# DUF4160 domain-containing protein: antibody Fv design notes

Target, the DUF4160 domain-containing protein from Cyanobacteriota (possibly one domain of it): MSKVLEDRKNNLFIYIYSDDHLPPHVHVFVGRKKSRSDKDIKISIGNDAIAPEILAAHPKIKNTDIRKAWELVADHQDELLIKWEEIHGSEKMEKGDH

Starting binder, an antibody Fv with heavy and light variable chains: VH: QVQLQESGPGLVKPSETLSLTCTVSGGSITLSLQFWTWIRQSPGKGLEWIGHIGTSGNTNYNPSLKSRLTISIDTSKTQFSLKLSSVTAADTAIYYCVRVNLAIVLHIWGQGTMVTVSS VL: DIQMTQSPSSLSASVGDRVTITCQASQDSNDDLNWYQQKPGKAPKLLIYDAKTLKTGVPSRFSGSGSGTDFTFTISSLQPEDIATYFCQHGLFSRGAFGGGTKVEIK

Structure prediction before any mutation:
Amino acid sequence: MSKVLEDRKNNLFIYIYSDDHLPPHVHVFVGRKKSRSDKDIKISIGNDAIAPEILAAHPKIKNTDIRKAWELVADHQDELLIKWEEIHGSEKMEKGDH
Amino acid sequence: QVQLQESGPGLVKPSETLSLTCTVSGGSITLSLQFWTWIRQSPGKGLEWIGHIGTSGNTNYNPSLKSRLTISIDTSKTQFSLKLSSVTAADTAIYYCVRVNLAIVLHIWGQGTMVTVSS
Amino acid sequence: DIQMTQSPSSLSASVGDRVTITCQASQDSNDDLNWYQQKPGKAPKLLIYDAKTLKTGVPSRFSGSGSGTDFTFTISSLQPEDIATYFCQHGLFSRGAFGGGTKVEIK
């Protein structure tokens, strides 16, 4: 997995896992990530027609951090999509694979 | 002034499927920080979260109900729905549809609909 | 999963009394805790979110406090219109996260 964006002001750190399935999504951590088992927020990146969506969040993550994570993804949607494609490549299956 | 209204049969026979629809008026069903939620209330279990669906169709279900549960959304009709299969008397409850908005901490509840499971 | 234990299950008090209701989470939790009021035949109504924040339009006699695992809901001076059942709820994604409720009655 790769850290692809950080917001130190809000203590948020965005990762993309190389082995994740479609749709394109990110894992957002509150604070610097120490292990794969850390608490995360899963957010679909969306595209220019579709806003990001919160897919799941660990129960101990505050609602205010979940909202800030969503805003961060929404504000950087194009950049995150580019990073997703860089990590997963331009395979034909990525649009139809569920 | 978003409003939610539950509709569906008030009486369901054991082993059949409970099917409810929530109609959303006065607002959009397509907003991304919304969690279109089902909650039920019974004398035995009190308030119980059933599950929710997001705009893209992503669902999260209560594990105790997951094997019998389907929540779906129809954005063209501004509706989301609940199907609970193989019902028993334990599923007798008032069922609420709820809009949960994470951005503005505004929870909008339907009026609730009583569903009785009886032979 | 986090379970919420709410107490008491019921109470009776006089108009003007201070009323206190508690909820305990089964594990350390953040402060994402809501308090609801439910009057007979009505859906629950959100009063307090984030443990301590009063929703706009809610009377100031209602308050919430606590953090971690121990949370408290207080009515500083009970009014006749406060007859209701009160519930705590933890988190958006926590399953089974509602307290069992507290029925408040006037003596």

Residues are numbered sequentially along each chain.

## The site

The target presented a strand (Glu53 to Ala57), a loop with two lysines (His58 to Lys62), and a helix carrying Asn63, Ile66, Arg67 and Trp70. In the starting design, heavy Leu33 and Phe35 lay against target Ile54, with Leu33 also reaching Trp70. Heavy Thr55 and Ser56 hydrogen-bonded to Glu53, and the side chains of heavy Asn58 and Asn60 to the backbone of Leu55. Heavy Leu102 sat against Asn63 and Ile66. On the light chain, Asp28, Asn30 and Asp32 met the loop and the start of the helix, while Phe93 covered Ala57.

Structures and binding effects alike were computed, never measured. Each round tested its replacements on the reference, the best design so far.

## Round 1: heavy p.Gly54Leu/p.Thr55His

Both positions are in CDR-H2. Gly54 came only marginally close to target Glu53, and Thr55 hydrogen-bonded to Glu53 through its backbone. The p.Gly54Leu/p.Thr55His variant was predicted to lose affinity for the target, so the starting design remained the reference. The model did not settle on a reliable placement for either new side chain. Leucine may have put hydrophobic bulk beside an acidic residue, but the pair cannot be separated.

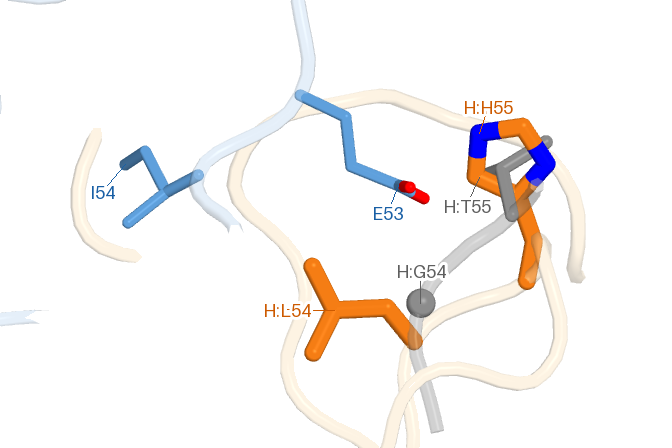
Heavy p.Gly54Leu/p.Thr55His near target Glu53 and Ile54, with old side chains gray, new ones orange and target residues blue. Only one of the repeated predictions is pictured each time, with dashes for its possible hydrogen bonds; the text counts only contacts that most of the models share.

## Round 2: light p.Asp50Ser

Asp50, in CDR-L2, had no lasting contact with the target. Modeling suggested that, upon p.Asp50Ser, the binder lost affinity for the target, and the replacement was dropped. Ser50 was not placed with confidence. The replacement removed a negative charge, but the contacts did not explain the result.

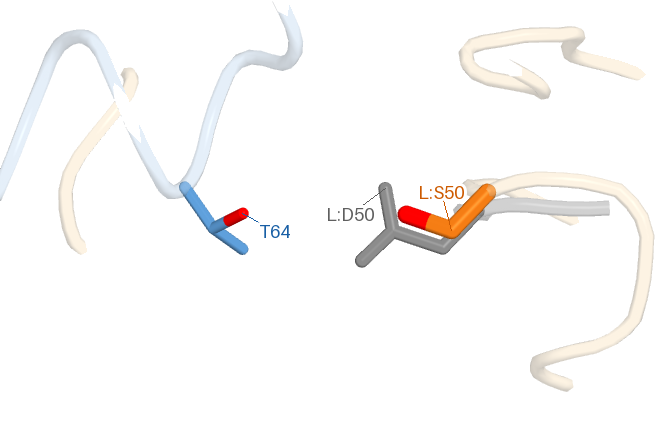
Light p.Asp50Ser, with target Thr64 drawn.

## Round 3: light p.Ser94Met

Ser94, in CDR-L3, just grazed target Pro59. Carrying p.Ser94Met, the binder was expected to attach less firmly, and the reference stood. No dependable position emerged for Met94. A long hydrophobic chain in place of a small polar one may have suited this edge poorly.

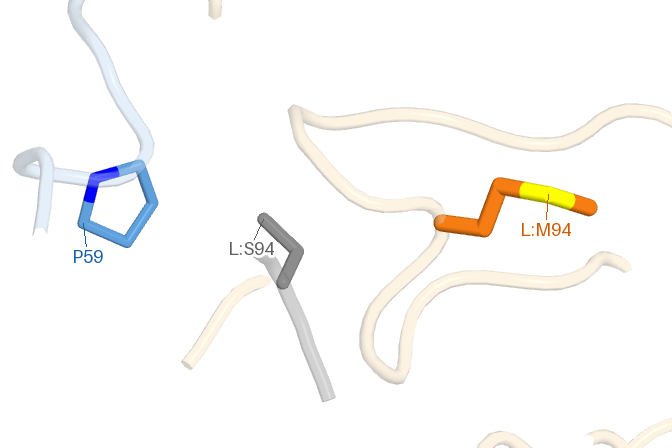
Light p.Ser94Met laid onto the earlier design's pose, near target Pro59.

## Round 4: heavy p.Phe35Ser

Phe35, in CDR-H1, rested against target Ile54. Basically, p.Phe35Ser pushed predicted binding downward, and phenylalanine was kept. The modelled position of Ser35 was uncertain. Serine is small and polar, so it probably could not replace the hydrophobic surface offered to Ile54.

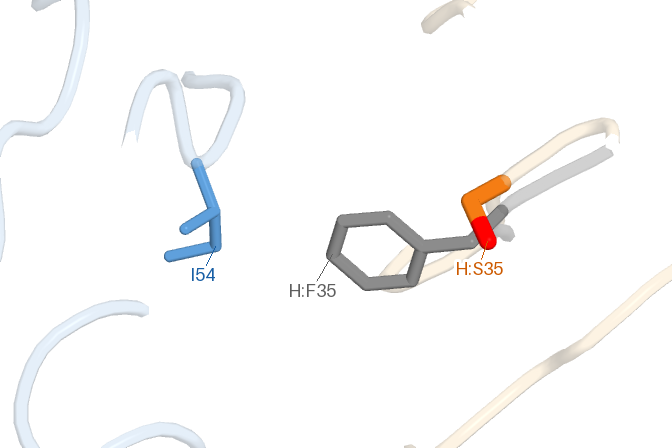
Heavy p.Phe35Ser beside target Ile54.

## Round 5: light p.Leu92Asn/p.Ser94Gln

These two CDR-L3 residues did little in the reference: Leu92 brushed target Asn63, and Ser94 brushed Pro59. With p.Leu92Asn/p.Ser94Gln on the binder, computed affinity increased relative to the reference, and both replacements were carried forward. The side chain of Asn92 hydrogen-bonded to the backbone of His58 and Ile61 and lay against Pro59 and Ile66. Gln94 made no steady contact. Elsewhere, light Asp50 formed a salt bridge with Arg67, and Phe93 reached Ala56. A polar side chain able to bond with the loop backbone probably helped, though the two replacements were not tested apart.

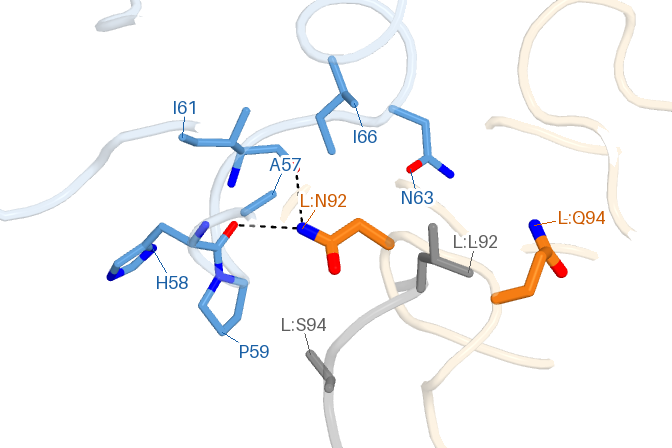
Light p.Leu92Asn/p.Ser94Gln with target Ala57, His58, Pro59, Ile61, Asn63 and Ile66.

## Round 6: light p.Asn30Ser/p.Asp32Arg

Both residues are in CDR-L1. Asn30's side chain hydrogen-bonded to the backbone of target Pro59 and Ile61 and lay along Lys60 and Lys62. Asp32 contacted Lys62 and Asn63, its side chain bonding to the backbone of Asn63. The predicted affinity of the p.Asn30Ser/p.Asp32Arg variant, set against the reference, came out far behind, and neither replacement was kept. The new contacts could not be read reliably. Arginine would bring positive charge toward Lys62, a likely source of repulsion, but the share of each replacement is unknown.

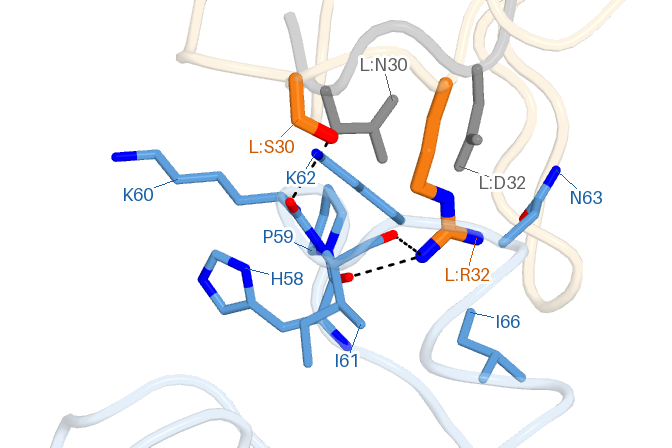
Light p.Asn30Ser/p.Asp32Arg with target residues His58 to Asn63 and Ile66, Lys60 and Lys62 among them.

## Round 7: heavy p.Phe35Trp

Phe35 still lay against target Ile54. The p.Phe35Trp variant was predicted to lose affinity for the target, leaving the reference in place. Trp35 made only slight contact with Ile54 and Leu55, although light Gln94 now touched Ala56 and Ala57. The larger ring system probably fitted this spot less well than phenylalanine.

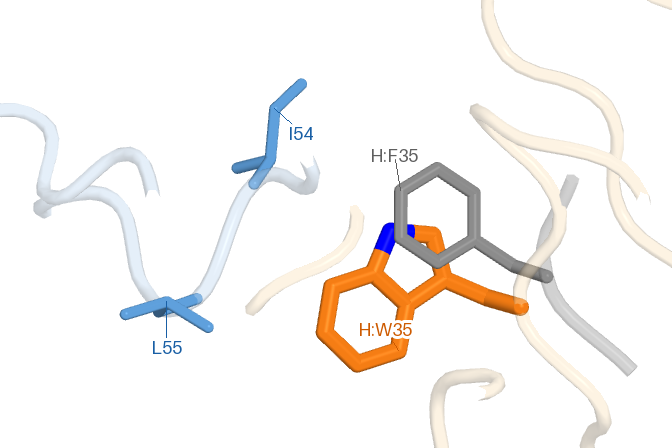
Heavy p.Phe35Trp beside target Ile54 and Leu55.

## Round 8: heavy p.Thr30Lys, light p.Asp32His

Heavy Thr30, in CDR-H1, had no steady contact. Light Asp32 kept its place against target Lys62 and Asn63, with its side chain bonded to the Asn63 backbone. Modeling suggested that, upon p.Thr30Lys/p.Asp32His, the binder lost a great deal of affinity for the target, so both were discarded. Neither new residue was placed with certainty. Giving up the negative charge beside Lys62 may have contributed, but the lysine's part cannot be excluded.

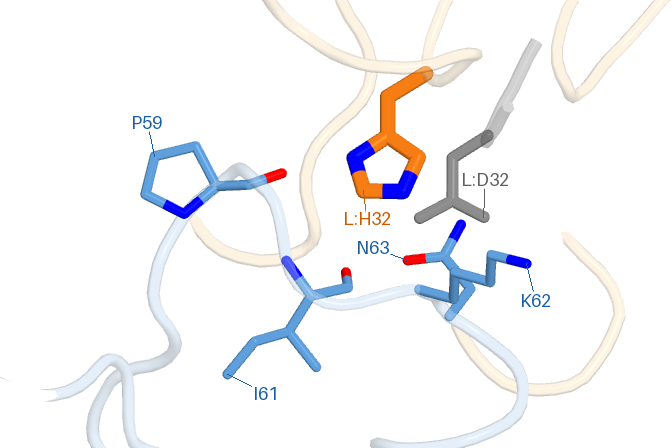
The light p.Asp32His replacement of this pair, with target Pro59, Ile61, Lys62 and Asn63.

## Round 9: heavy p.Phe35Trp, light p.Phe93Lys

Heavy Phe35 lay against target Ile54. Light Phe93, in CDR-L3, covered Ile54, Ala56 and Ala57, and its backbone hydrogen-bonded to Asn63. Carrying p.Phe35Trp/p.Phe93Lys, the binder was expected to attach far less firmly, and the reference was retained. The model gave no trustworthy view of either new side chain. A charged lysine was probably a poor substitute for an aromatic ring on a hydrophobic patch, though the tryptophan came with it.

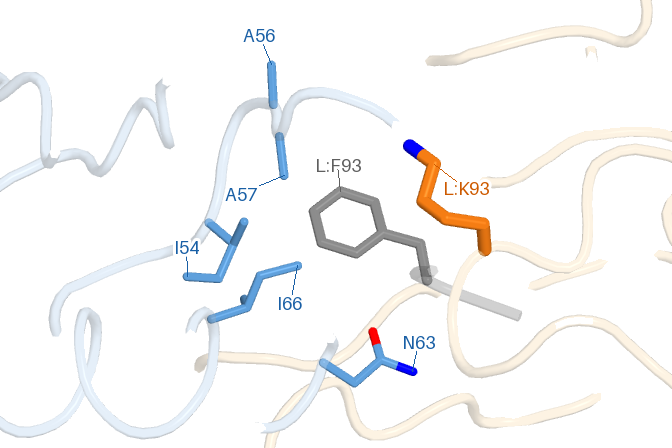
The light p.Phe93Lys replacement laid onto the earlier design's pose, with target Ile54, Ala56, Ala57, Asn63 and Ile66.

## Round 10: heavy p.Leu102Phe

Leu102, in CDR-H3, rested against target Asn63 and Ile66, while its backbone hydrogen-bonded to Arg67. Basically, p.Leu102Phe pushed predicted binding upward, and Phe102 joined the reference. It kept all those contacts and added Ile54 and the side of Arg67. Light Gln27 gained a hydrogen bond to Lys60 and Gln94 touched Ala56, while heavy Phe35 drew back from Ile54 and light Phe93 from Ala57. The larger aromatic side chain probably covered more of the mixed surface between strand and helix.

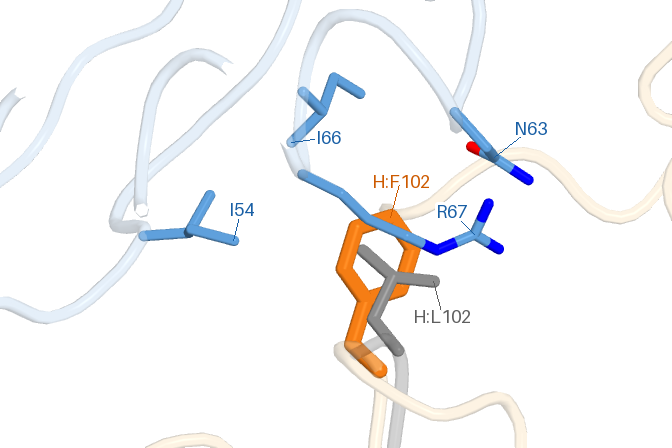
Heavy p.Leu102Phe with target Ile54, Asn63, Ile66 and Arg67.

## Round 11: heavy p.Phe35Val, light p.Phe93Ile

By now heavy Phe35 only skimmed target Ile54, whereas light Phe93 lay against Ile54 and Ala56. With p.Phe35Val/p.Phe93Ile on the binder, computed affinity decreased relative to the reference, and the phenylalanines stayed. Val35 had no steady contact. Ile93 met Ile54 and Ala57, but heavy Phe102 lost its contacts with Ile54 and Ile66. Both new side chains were hydrophobic yet smaller than phenylalanine, so lost aromatic surface is a plausible cause.

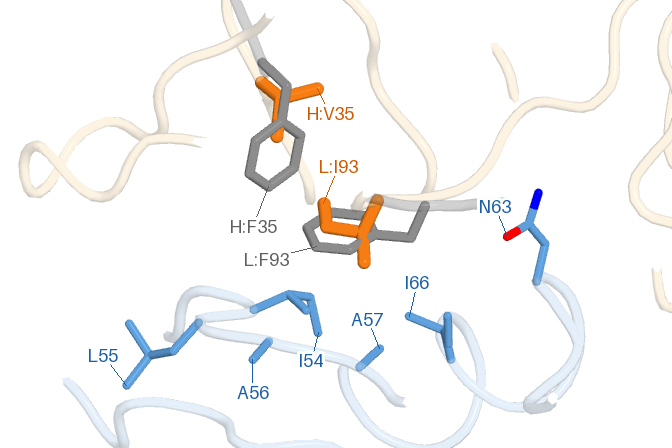
Heavy p.Phe35Val and light p.Phe93Ile with target residues Ile54 to Ala57, Asn63 and Ile66.

## Round 12: light p.Asp32Leu/p.Gly91His

Asp32 held its contacts with target Lys62 and Asn63. Gly91, in CDR-L3, hydrogen-bonded to Asn63 through its backbone. The predicted affinity of the p.Asp32Leu/p.Gly91His variant, set against the reference, came out far behind, and the pair was rejected. No firm contacts could be assigned. Leucine lacks aspartate's charge and hydrogen-bonding ability, while histidine adds bulk where glycine has none; either could have hurt.

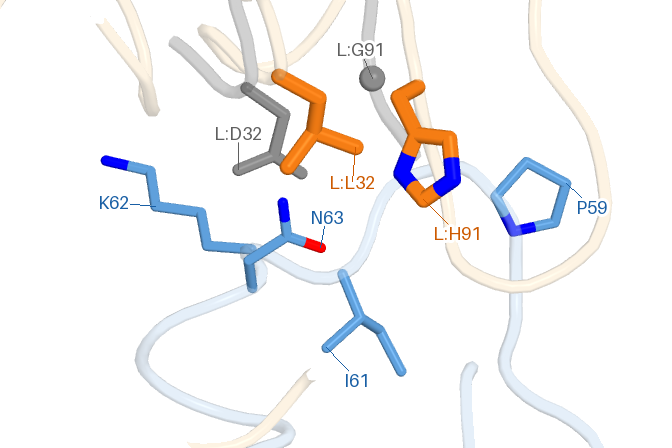
Light p.Asp32Leu/p.Gly91His with target Pro59, Ile61, Lys62 and Asn63.

## Round 13: heavy p.Thr55Pro, light p.Asp32Tyr

Heavy Thr55 hydrogen-bonded to target Glu53 through its backbone, and light Asp32 served Lys62 and Asn63 as before. The p.Thr55Pro/p.Asp32Tyr variant was predicted to lose affinity for the target, so the reference did not change. Pro55 lost the hydrogen bond and hardly met Glu53. Tyr32 spread over Pro59, Ile61, Lys62 and Asn63 and bonded to the Ile61 backbone, but light Asn92 lost its contacts with Pro59. Extra aromatic contact evidently did not make up for the combined losses.

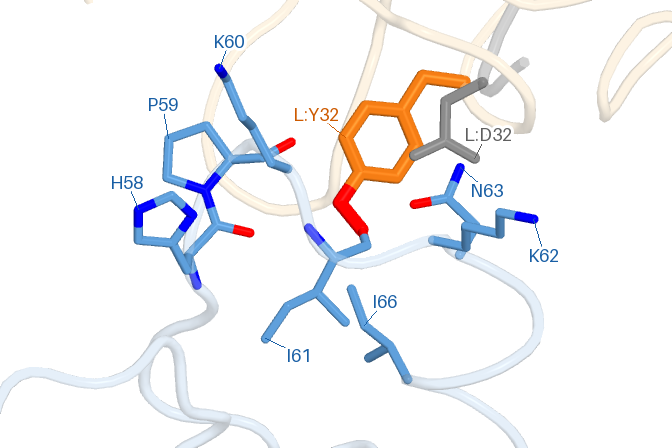
The light p.Asp32Tyr replacement of this pair, with target residues His58 to Asn63 and Ile66.

## Round 14: light p.Asp32His

Here position 32 was changed alone, from an aspartate that touched target Lys62 and bonded to the Asn63 backbone. Modeling suggested that, upon p.Asp32His, the binder lost affinity for the target, and Asp32 was kept. His32 reached Pro59 and hydrogen-bonded to Asn63 and the Ile61 backbone, but no longer touched Lys62. Light Gln27, Asn30 and Asn92 also each lost a contact with the loop. Losing the negative charge near Lys62 is the likeliest reason.

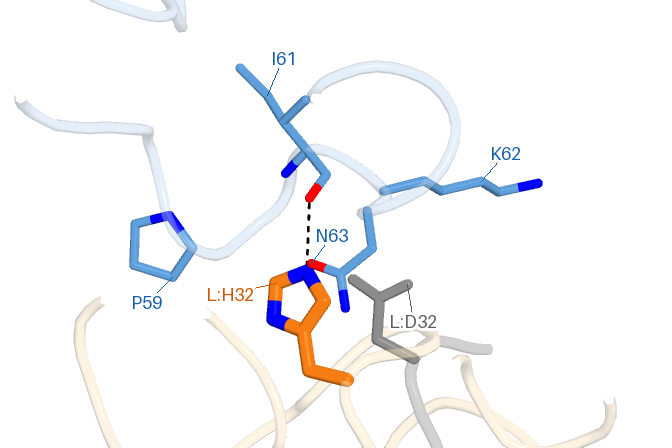
Light p.Asp32His with target Pro59, Ile61, Lys62 and Asn63.

## Round 15: heavy p.Thr55His/p.Ser56Thr

Thr55 bonded to target Glu53 through its backbone, and Ser56 did so through both backbone and side chain. Carrying p.Thr55His/p.Ser56Thr, the binder was expected to attach more firmly, and both replacements entered the reference. The Glu53 hydrogen bonds remained, both new side chains lay against that residue, and His55 also bonded to the Ala51 backbone. The salt bridge between light Asp50 and Arg67 disappeared. Larger side chains that kept their polar character probably suited this acidic edge, though credit belongs to the pair.

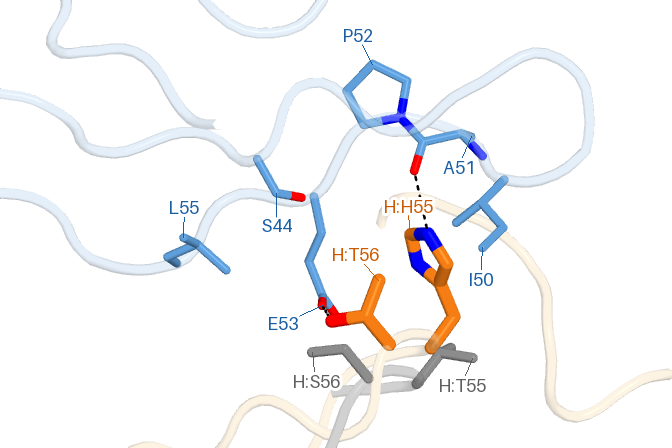
Heavy p.Thr55His/p.Ser56Thr with target Ser44, Ile50, Ala51, Pro52, Glu53 and Leu55.

## Round 16: light p.Gly91Met

Gly91 hydrogen-bonded to target Asn63 through its backbone. Basically, p.Gly91Met pushed predicted binding sharply downward, and glycine was retained. The backbone bond survived, but light Asp32 lost contact with Lys62 and Asn92 with Pro59. Methionine's bulk may have disturbed the neighboring loops, although these modest contact changes do not fully account for so large a drop.

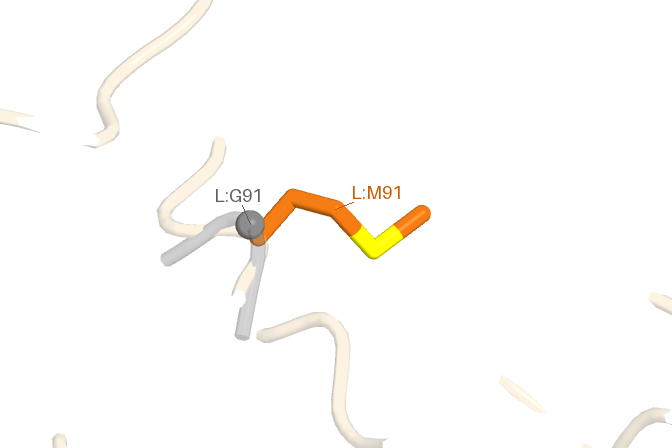
Light p.Gly91Met, with no target residue close enough to be drawn.

## Final design

The best design was the reference from Round 15, carrying heavy p.Thr55His/p.Ser56Thr/p.Leu102Phe and light p.Leu92Asn/p.Ser94Gln. Its predicted affinity was far above that of the starting design, and its modelled interface was confident.

Final binder, heavy and light variable chains: VH: QVQLQESGPGLVKPSETLSLTCTVSGGSITLSLQFWTWIRQSPGKGLEWIGHIGHTGNTNYNPSLKSRLTISIDTSKTQFSLKLSSVTAADTAIYYCVRVNFAIVLHIWGQGTMVTVSS VL: DIQMTQSPSSLSASVGDRVTITCQASQDSNDDLNWYQQKPGKAPKLLIYDAKTLKTGVPSRFSGSGSGTDFTFTISSLQPEDIATYFCQHGNFQRGAFGGGTKVEIK

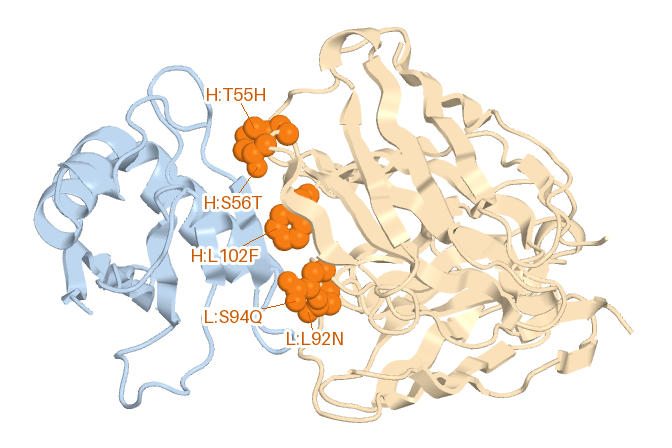
The whole final complex, target pale blue and binder pale orange, with side chains that differ from the start shown as orange spheres.

## What this target wants from a binder

The predictions favored an aromatic residue at heavy 102, where phenylalanine, tested alone, outdid leucine over Ile54, Asn63, Ile66 and Arg67. They also favored phenylalanine at heavy 35: serine and tryptophan each fell short alone, and valine did so in a pair. Light 93 likewise seemed to need phenylalanine, but lysine and isoleucine were tried only alongside changes at heavy 35.

Near Glu53, histidine at heavy 55 with threonine at 56 was favored as a pair. Histidine at 55 had failed beside leucine at 54, so its neighbors may matter. Heavy Asn58 and Asn60, never varied, held the Leu55 backbone throughout and are sensible to keep.

Against the lysine-bearing loop, light 32 called for aspartate. Histidine lost out alone, and arginine, leucine and tyrosine did so in pairs. Asparagine at light 30 is worth keeping, though serine there was never tested alone. Asparagine at light 92 and glutamine at 94 were favored together, while methionine at 94 was not. Light 91 should stay glycine, and aspartate at light 50 was preferred to serine for reasons the contacts left open.

What to avoid, on these predictions, is bulk at light 91, loss of the negative charge at light 32, and shrinking or enlarging the ring at heavy 35.